Designing a minibinder against a bacterial pyridoxamine 5'-phosphate oxidase N-terminal domain-containing protein

An arginine projects from a helix in the middle of our site, with other arginines nearby and a stretch of leucines, prolines and loops beside it. It belongs to the target, a bacterial pyridoxamine 5'-phosphate oxidase N-terminal domain-containing protein. The binder is a helical minibinder of 87 residues. Every structure and outcome here is a computed prediction, untested by experiment.

Target sequence: MGYHLGMEPWVQALLGSARRGALATLSPDGRPQAVPVCFALCEGAVVTPIDEKPKSGRPLGRLRNIARNPRVCLLVDHWDEDWSALAWVRVEGSARVLARGDAHPAALAALREKYPQYRTMALEERPLIVIDAEHIVAWRAVP

Starting binder sequence: SEDEEYLKEIEELLEEYLEASPEEAPKVLAEIKVILMELSELADKNPNLKKMIDSLVSSDESSPEQVKKDVLSILRAIKEFEEAAQQ

Computed backbone of the complex, before any changes:
């Protein structure tokens, strides 16, 4: 069990169904940076792929940040015009970057199950970010 | 050019790596490795370059001297490939 640390069914459901999350990383000089990501739950970890080319020919900032400082946070929310339905989940933990050729079939399968668009992409040829969850903080407006 | 910025950043990181403390050196090397992983377009078109990058990325126990040698060889190979493509 890659632990669901205190994960209630609604938290697991939100992480499973939400299509986007905001991944926060720290630059080498400590500036917080956040970018939207696709992600999936896999064996108690959060996995997020590299599915785009670097902008301006530079490596993606989040990979460089994680290499220097593995502390990350993934925020996932549900927005609703009925504010009694508002909710969010924050997954805090440490990230690892897996090189291409370190294929994790379960992680890629989870991503492709959640995002059919990934079934035609060569994700095996790109790095994969694995987040080992240490704390899950959750809030919802009303039961 | 975008590729020239990558090469300069790797050179600067290599200098930082060679001067880094034992606690920081692995982090600087990890950053060099992720930059090299993202050079997939060049690696896909140059099997020797891909092999050099994959070998460095997968290594866990290289000395600083060996890391320097490997990174410089990769940079040289990238420059030669880019110069040939521009002629």
């Amino acid at each position: 069990m890659g632990y669901h640390l205190g994960m209630e069914p609604w938290v697991q459901a939100l992480l499973g169904s939400a299509r986007r999350g905001a991944l926060a990383t720290l630059s080498p000089d400590g500036r917080p940076q956040a970018v939207p990501v696709c992600f999936a739950l896999c064996e108690g970890a959060v996995v997020t792929p590299i599915d785009e080319k670097p902008k301006s020919g530079r490596p993606l900032g989040r990979l460089r940040n994680i290499a220097r400082n593995p502390r990350v946070c993934l925020l996932v929310d549900h927005w609703d015009e009925d504010w009694s339905a508002l909710a969010w989940v924050r997954v805090e933990g440490s990230a690892r970057v897996l090189a291409r050729g370190d294929a994790h079939p379960a992680a890629l399968a989870a991503l492709r199950e959640k995002y059919p668009q990934y079934r035609t992409m060569a994700l095996e040829e790109r790095p994969l970010i694995v987040i080992d969850a240490e704390h899950i903080v959750a809030w919802r407006a009303v039961p | 050019s975008e590729d020239e910025e990558y090469l300069k950043e790797i050179e600067e990181l290599l200098e930082e790596y060679l001067e880094a403390s034992p606690e920081e050196a692995p982090k600087v090397l990890a950053e060099i490795k992720v930059i090299l992983m993202e050079l997939s377009e060049l690696a896909d078109k140059n099997p020797n370059l891909k092999k050099m990058i994959d070998s460095l990325v997968s290594s866990d126990e290289s000395s600083p001297e060996q890391v320097k040698k490997d990174v410089l060889s990769i940079l040289r190979a990238i420059k030669e490939f880019e110069e040939a493509a521009q002629q």

That central arginine is the target's Arg64. At the start, glutamates on the binder's first and second helices pair with it and with target Arg58 and Arg68. The second helix also lies against target Pro59, Leu63, Ala67 and Val97, while the third reaches target Arg100. Each round alters the best design so far and is judged against it. All changes are in the binder.

Q: Does Glu9→Asp disrupt the binder's association with the target?

A: Yes, association is predicted to weaken. Glu9, on the first helix, forms salt bridges with target Arg58 and Arg64. Aspartate keeps the charge but is one carbon shorter, so it may fall short of them, although the variant cannot be placed reliably enough to tell. We keep Glu9.

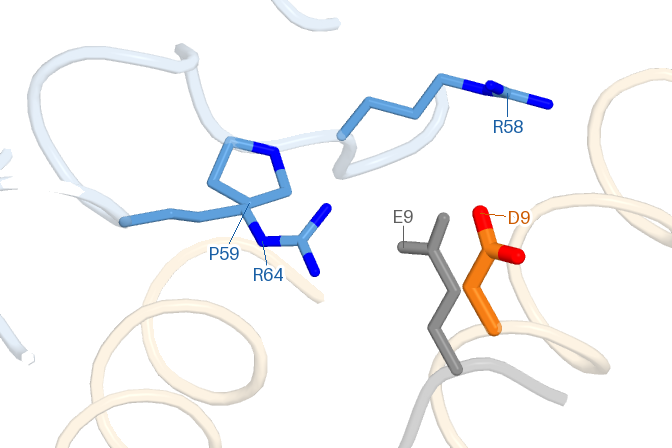
Glu9→Asp, with the old side chain in gray, the new one in orange, and target Arg58, Pro59 and Arg64 in blue. The close-ups each come from a single predicted structure, whose polar contacts are dashed; the description keeps to bonds found in a majority of the models.

Q: What's the binding outcome of Leu13→Phe?

A: A large predicted reduction. Leu13, also on the first helix, only grazes target Arg64 and Arg68. With phenylalanine, no trustworthy bound arrangement emerges. Perhaps the rigid ring crowds those arginines or the binder's own helices. Leucine stays.

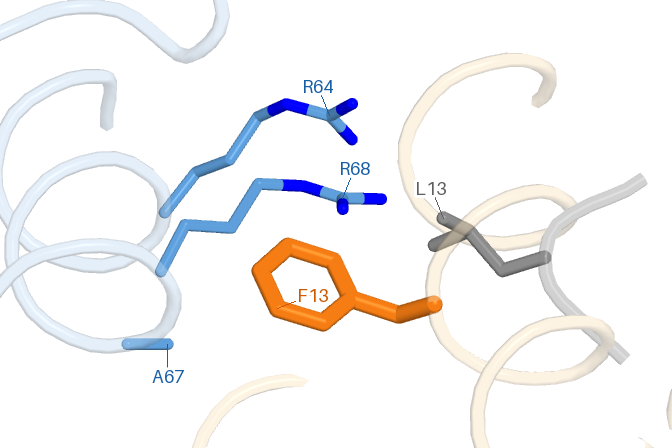
Leu13→Phe beside target Arg64, Ala67 and Arg68.

Q: Is binding to the target lower or higher after Lys27→Gln?

A: Much lower, by prediction. Lys27, on the second helix, rests against target Arg68 despite their like charges, possibly through its long hydrocarbon stem. Glutamine offers less of that surface, but its contacts are unknown because the complex becomes uncertain. We keep lysine.

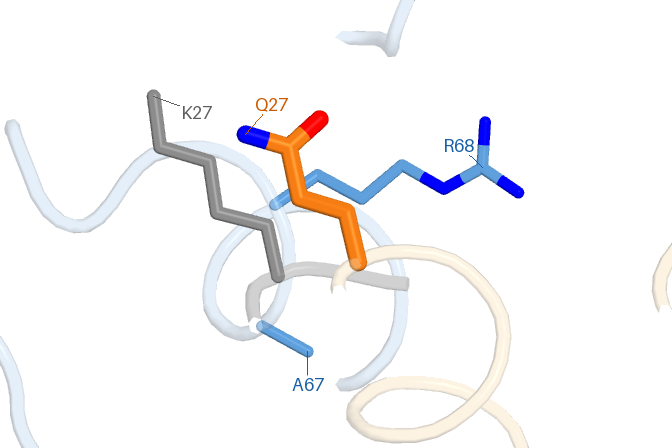
Lys27→Gln near target Ala67 and Arg68.

Q: Would Lys27→Glu disrupt binding to the target?

A: Yes, modelled binding is severely disrupted. An acid next to target Arg68 sounds attractive, yet the binder again finds no convincing position. Since neutral and negative replacements both lose, lysine's length or its positive charge on an acidic binder may matter. The starting design stands.

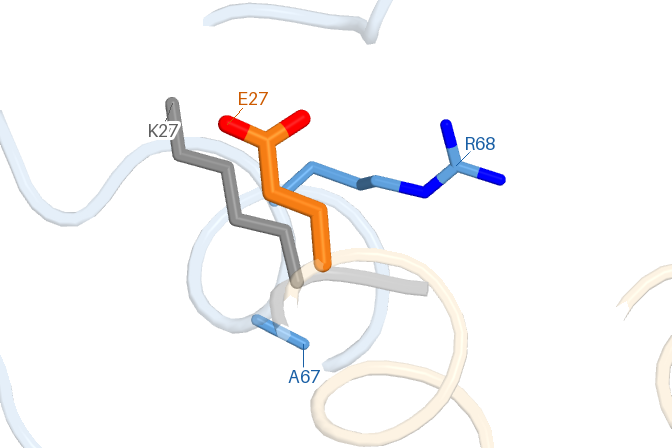
Lys27→Glu laid onto the earlier design's pose, with target Ala67 and Arg68.

Q: Does Glu31→Asp disrupt association with the target?

A: Yes, predicted association suffers greatly. Glu31, on the second helix, lies against target Arg64 and Arg68 and forms salt bridges with them. The variant's placement is doubtful, but the charge is unchanged, which suggests that reach and geometry matter here. Glu31 remains.

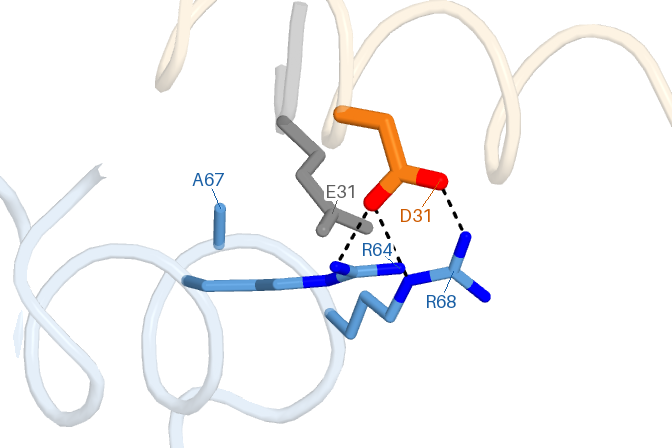
Glu31→Asp facing target Arg64, Ala67 and Arg68.

Q: What's the binding outcome of Glu16→Asp + Met37→Phe?

A: A large reduction in computed binding. Glu16, on the first helix, pairs with target Arg68. Met37, on the second, touches target Ala99 and Pro127 and makes a backbone hydrogen bond to target Arg100. The variant gives no dependable complex, and the shorter acid, the stiffer ring or both could be responsible. Neither is kept.

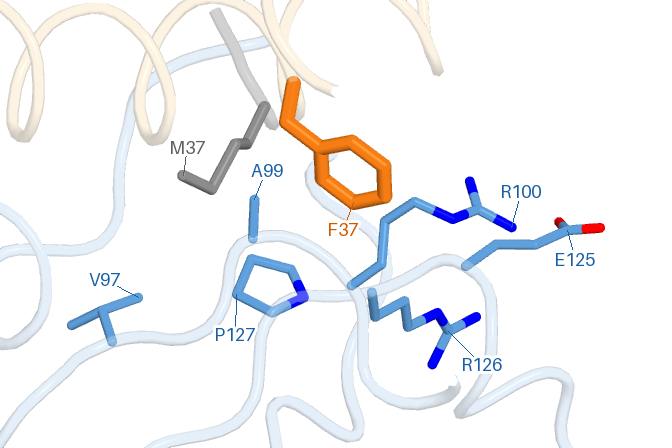
Met37→Phe among target Val97, Ala99, Arg100 and Pro127.

Q: Is binding lower or higher after Glu38→Tyr?

A: Higher, the prediction says. Glu38, on the second helix, holds a charge against the nonpolar target residues Pro59 and Leu63, with no salt bridge. Tyrosine settles against target Pro54 and Leu60 and hydrogen bonds to the backbone of Pro54. A ring tipped with a hydroxyl plausibly suits a greasy patch edged by exposed backbone. This becomes the best design so far.

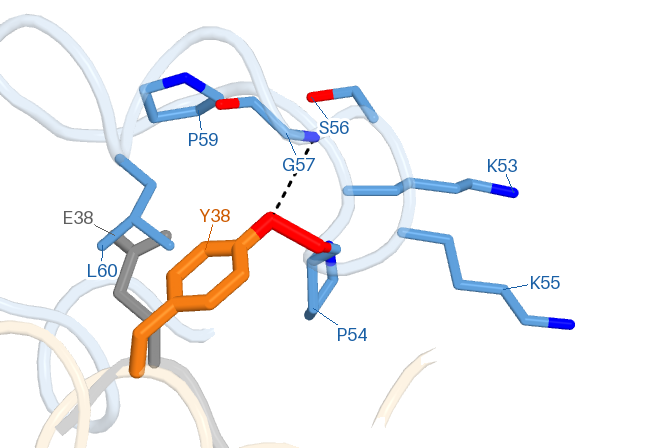
Glu38→Tyr beside target Lys53, Pro54, Ser56, Pro59 and Leu60.

Q: Would Glu31→Lys disrupt binding to the target?

A: Yes, binding is expected to fall sharply. The change removes the acid that pairs with target Arg64 and Arg68 and puts a positive charge in its place. Repulsion is the likely cause, though the resulting structure is too uncertain to show it. We keep Glu31.

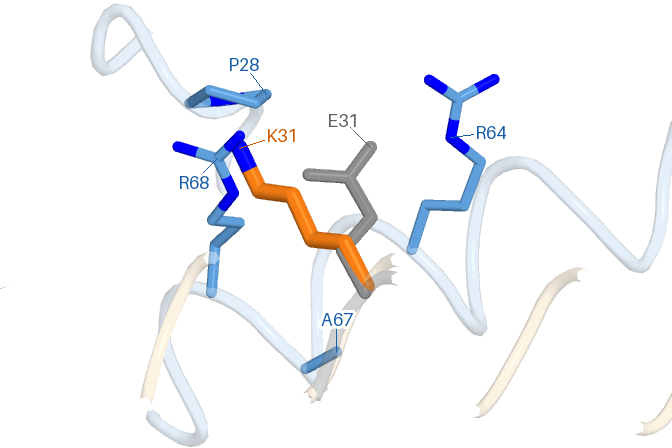
Glu31→Lys laid onto the earlier design's pose, with target Pro28, Arg64, Ala67 and Arg68.

Q: Does Glu5→Lys + Glu41→Met disrupt the binder's association with the target?

A: No, association is predicted to strengthen. Glu5, on the first helix, pairs with target Arg58 in the starting design, but by now it has no stable partner on the target, and lysine finds none either. On the second helix, Glu41 touches target Pro54 and Arg126 and forms a salt bridge with the latter. Methionine keeps only the packing against Arg126, and binder Tyr38 slips off target Pro54. These losses do not explain the gain, and this round cannot divide the credit. Both changes go forward.

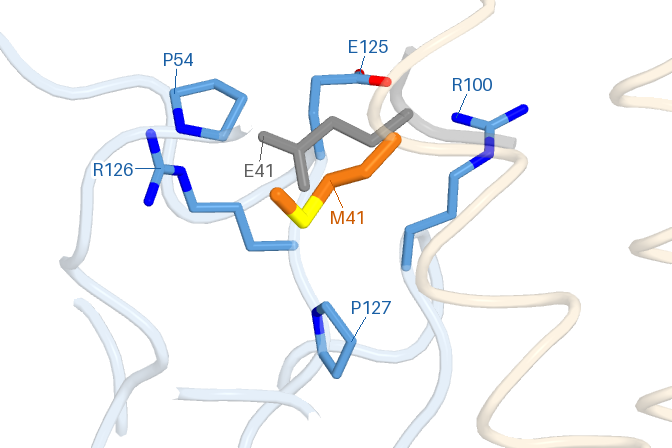
Glu41→Met near target Pro54, Arg126 and Pro127.

Q: What's the binding outcome of Val34→Thr?

A: A steep predicted reduction. Val34, midway along the second helix, nestles among target Leu63, Arg64, Ala67 and Val97. Threonine retains only Leu63 and Arg64. Binder Asp54 also loses its salt bridge to target Arg100, although binder Tyr38 regains target Pro54. Threonine has nearly valine's shape, so the probable cost is burying a hydroxyl in a nonpolar spot. Valine stays.

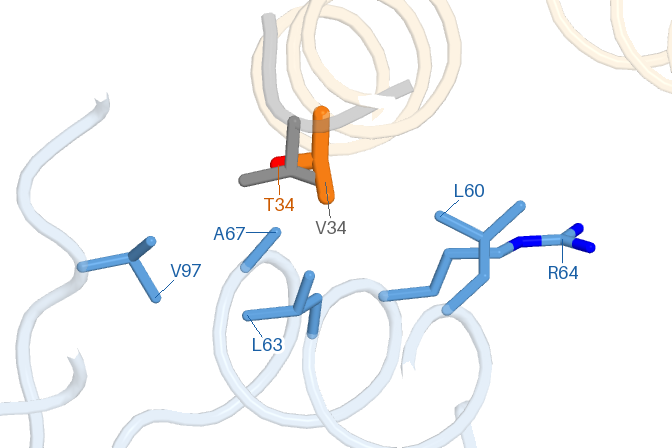
Val34→Thr among target Leu60, Leu63, Arg64, Ala67 and Val97.

Q: Is binding lower or higher after Glu31→Asp + Met41→Asn?

A: Far lower, as modelled. The changes shorten the partner of target Arg64 and Arg68 and replace the methionine lying against target Arg126, leaving no credible docking. Asp31 has already lost on its own and may suffice to explain this, so we cannot judge Asn41 separately. Both are dropped.

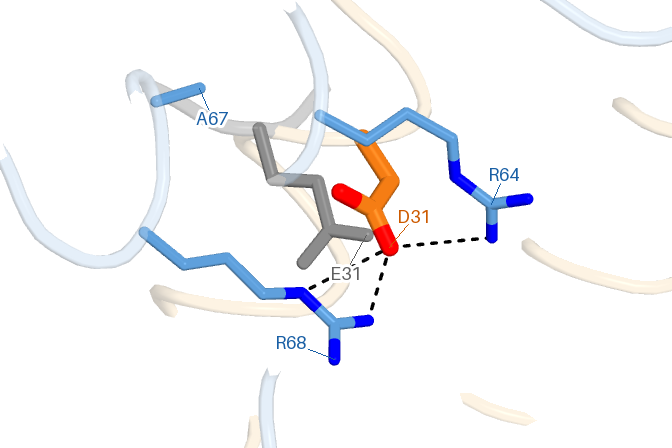
Glu31→Asp with target Arg64, Ala67 and Arg68.

Q: Would Ala43→Phe disrupt binding to the target?

A: No, it enhances predicted binding. Position 43 lies in the loop after the second helix, and neither side chain holds a lasting contact with the target. Yet binder Tyr38 gains packing against target Ile50 and Pro54 and a hydrogen bond to the backbone of target Lys53. The effect seems indirect, perhaps through the way the binder's helices sit together. Phe43 joins the best design so far.

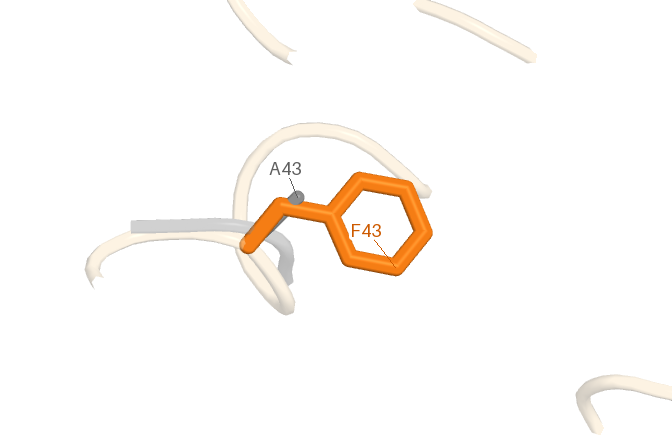
Ala43→Phe, with no target residue close enough to be drawn.

Q: Does Met37→Gln disrupt association with the target?

A: Yes, computed association is weaker. Met37 now lies against target Val97 and Ala99. Glutamine keeps Ala99 and hydrogen bonds to the backbone of target Arg100, but gives up Val97. Binder Val34, Tyr38 and Met41 also lose their links to target Arg64, Ser56 and Pro127, respectively. The new hydrogen bond apparently cannot repay that loosening along the helix. We keep Met37.

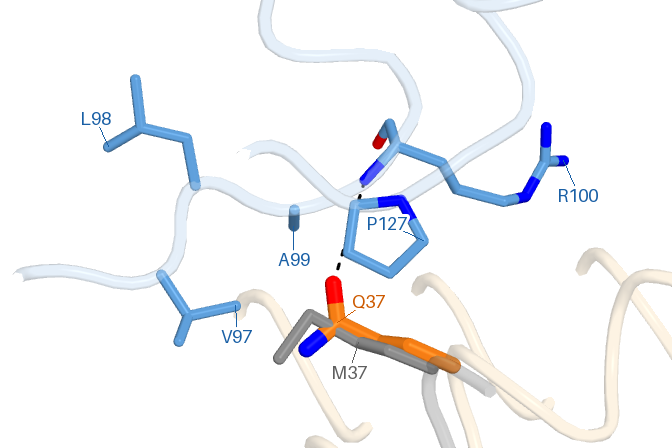
Met37→Gln beside target Val97, Ala99, Arg100 and Pro127.

Q: What's the binding outcome of Asp3→His?

A: No meaningful shift is predicted. Near the start of the first helix, neither residue engages the target consistently. Binder Met41 picks up target Ile50, while binder Tyr38 loses its hydrogen bond to target Lys53. With no clear gain, Asp3 stays.

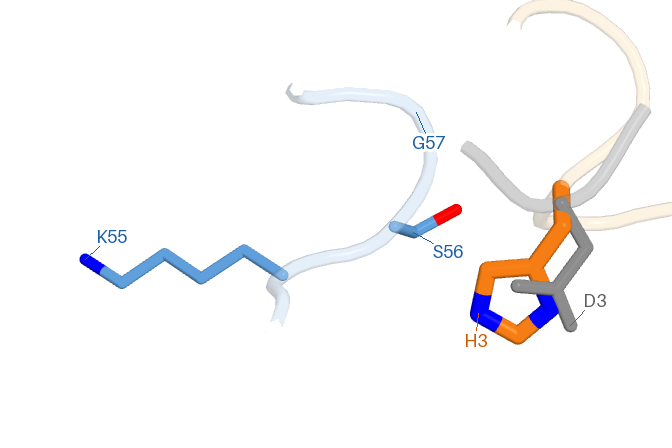
Asp3→His with target Lys55, Ser56 and Gly57.

Q: Is binding lower or higher after Met41→Glu?

A: Much lower in the prediction. Met41 now spans target Pro54, Arg126 and Pro127. Glutamate touches only Pro54, and its earlier salt bridge does not return. Binder Tyr38 loses its bond to target Ser56 and binder Lys50 its packing against target Arg100, though binder Met37 gains target Pro127. This reversal isolates position 41 and suggests that, in the present design, nonpolar packing serves better than a charge. Methionine is retained.

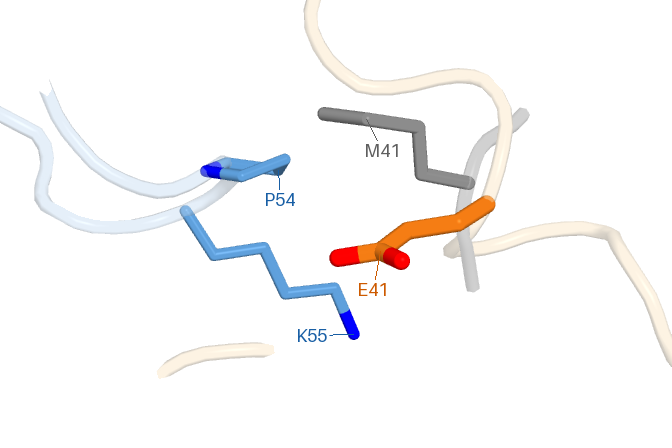
Met41→Glu, with the old binder laid onto the new pose, near target Pro54 and Lys55.

Q: Would Met41→Trp disrupt binding to the target?

A: Yes, predicted binding is badly disrupted. Tryptophan leaves methionine's partners and leans on target Lys55. Binder Val34 loses target Arg64 and Val97, and binder Tyr38 loses its bond to target Lys53. New contacts elsewhere with target Gly57 and Pro127 do not compensate. The bulky ring probably shifts the helix, so being hydrophobic is not enough. We keep Met41.

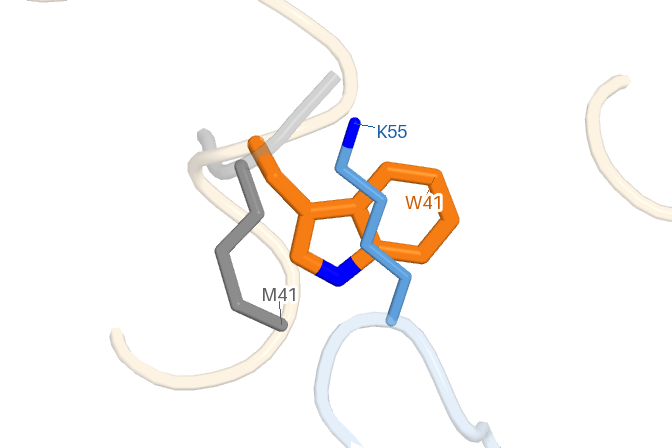
Met41→Trp, with the old binder laid onto the new pose, beside target Lys55.

The best design overall carries Glu5→Lys + Glu38→Tyr + Glu41→Met + Ala43→Phe. It is predicted to bind far better than the start, and its interface is modelled with confidence.

Final binder sequence: SEDEKYLKEIEELLEEYLEASPEEAPKVLAEIKVILMYLSMLFDKNPNLKKMIDSLVSSDESSPEQVKKDVLSILRAIKEFEEAAQQ

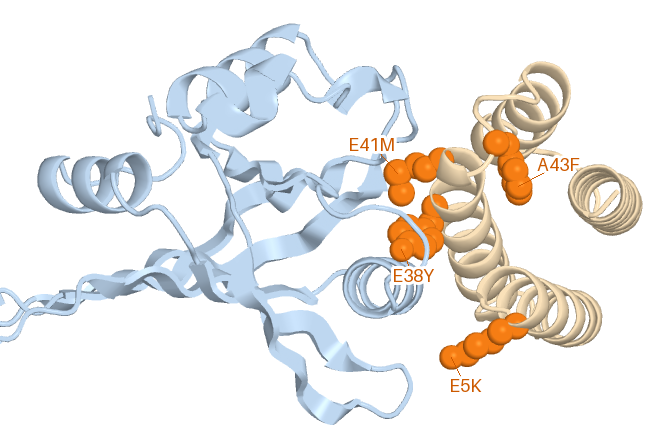
The whole final complex, with the target in pale blue, the binder in pale orange and the side chains that differ from the start as orange spheres.

So what does this target want? Around its Arg64 and Arg68, the predictions favor the full reach of glutamate at binder positions 9 and 31, with Leu13 and Lys27 alongside. Binder Glu16 and Asp54 add salt bridges to target Arg68 and Arg100, respectively, though neither is tested alone.

Along the binder's second helix, the predictions favor a small nonpolar valine at 34, flexible methionines at 37 and 41, and a tyrosine at 38 that packs among the target's nonpolar residues while bonding to its loop backbone. Phe43 appears to help from outside the interface, and the contribution of Lys5 is unresolved. The changes to avoid are shorter acids at 9 or 31, a positive charge at 31, glutamine or glutamate at 27, polar replacements at 34, 37 or 41, and bulky rings at 13 or 41.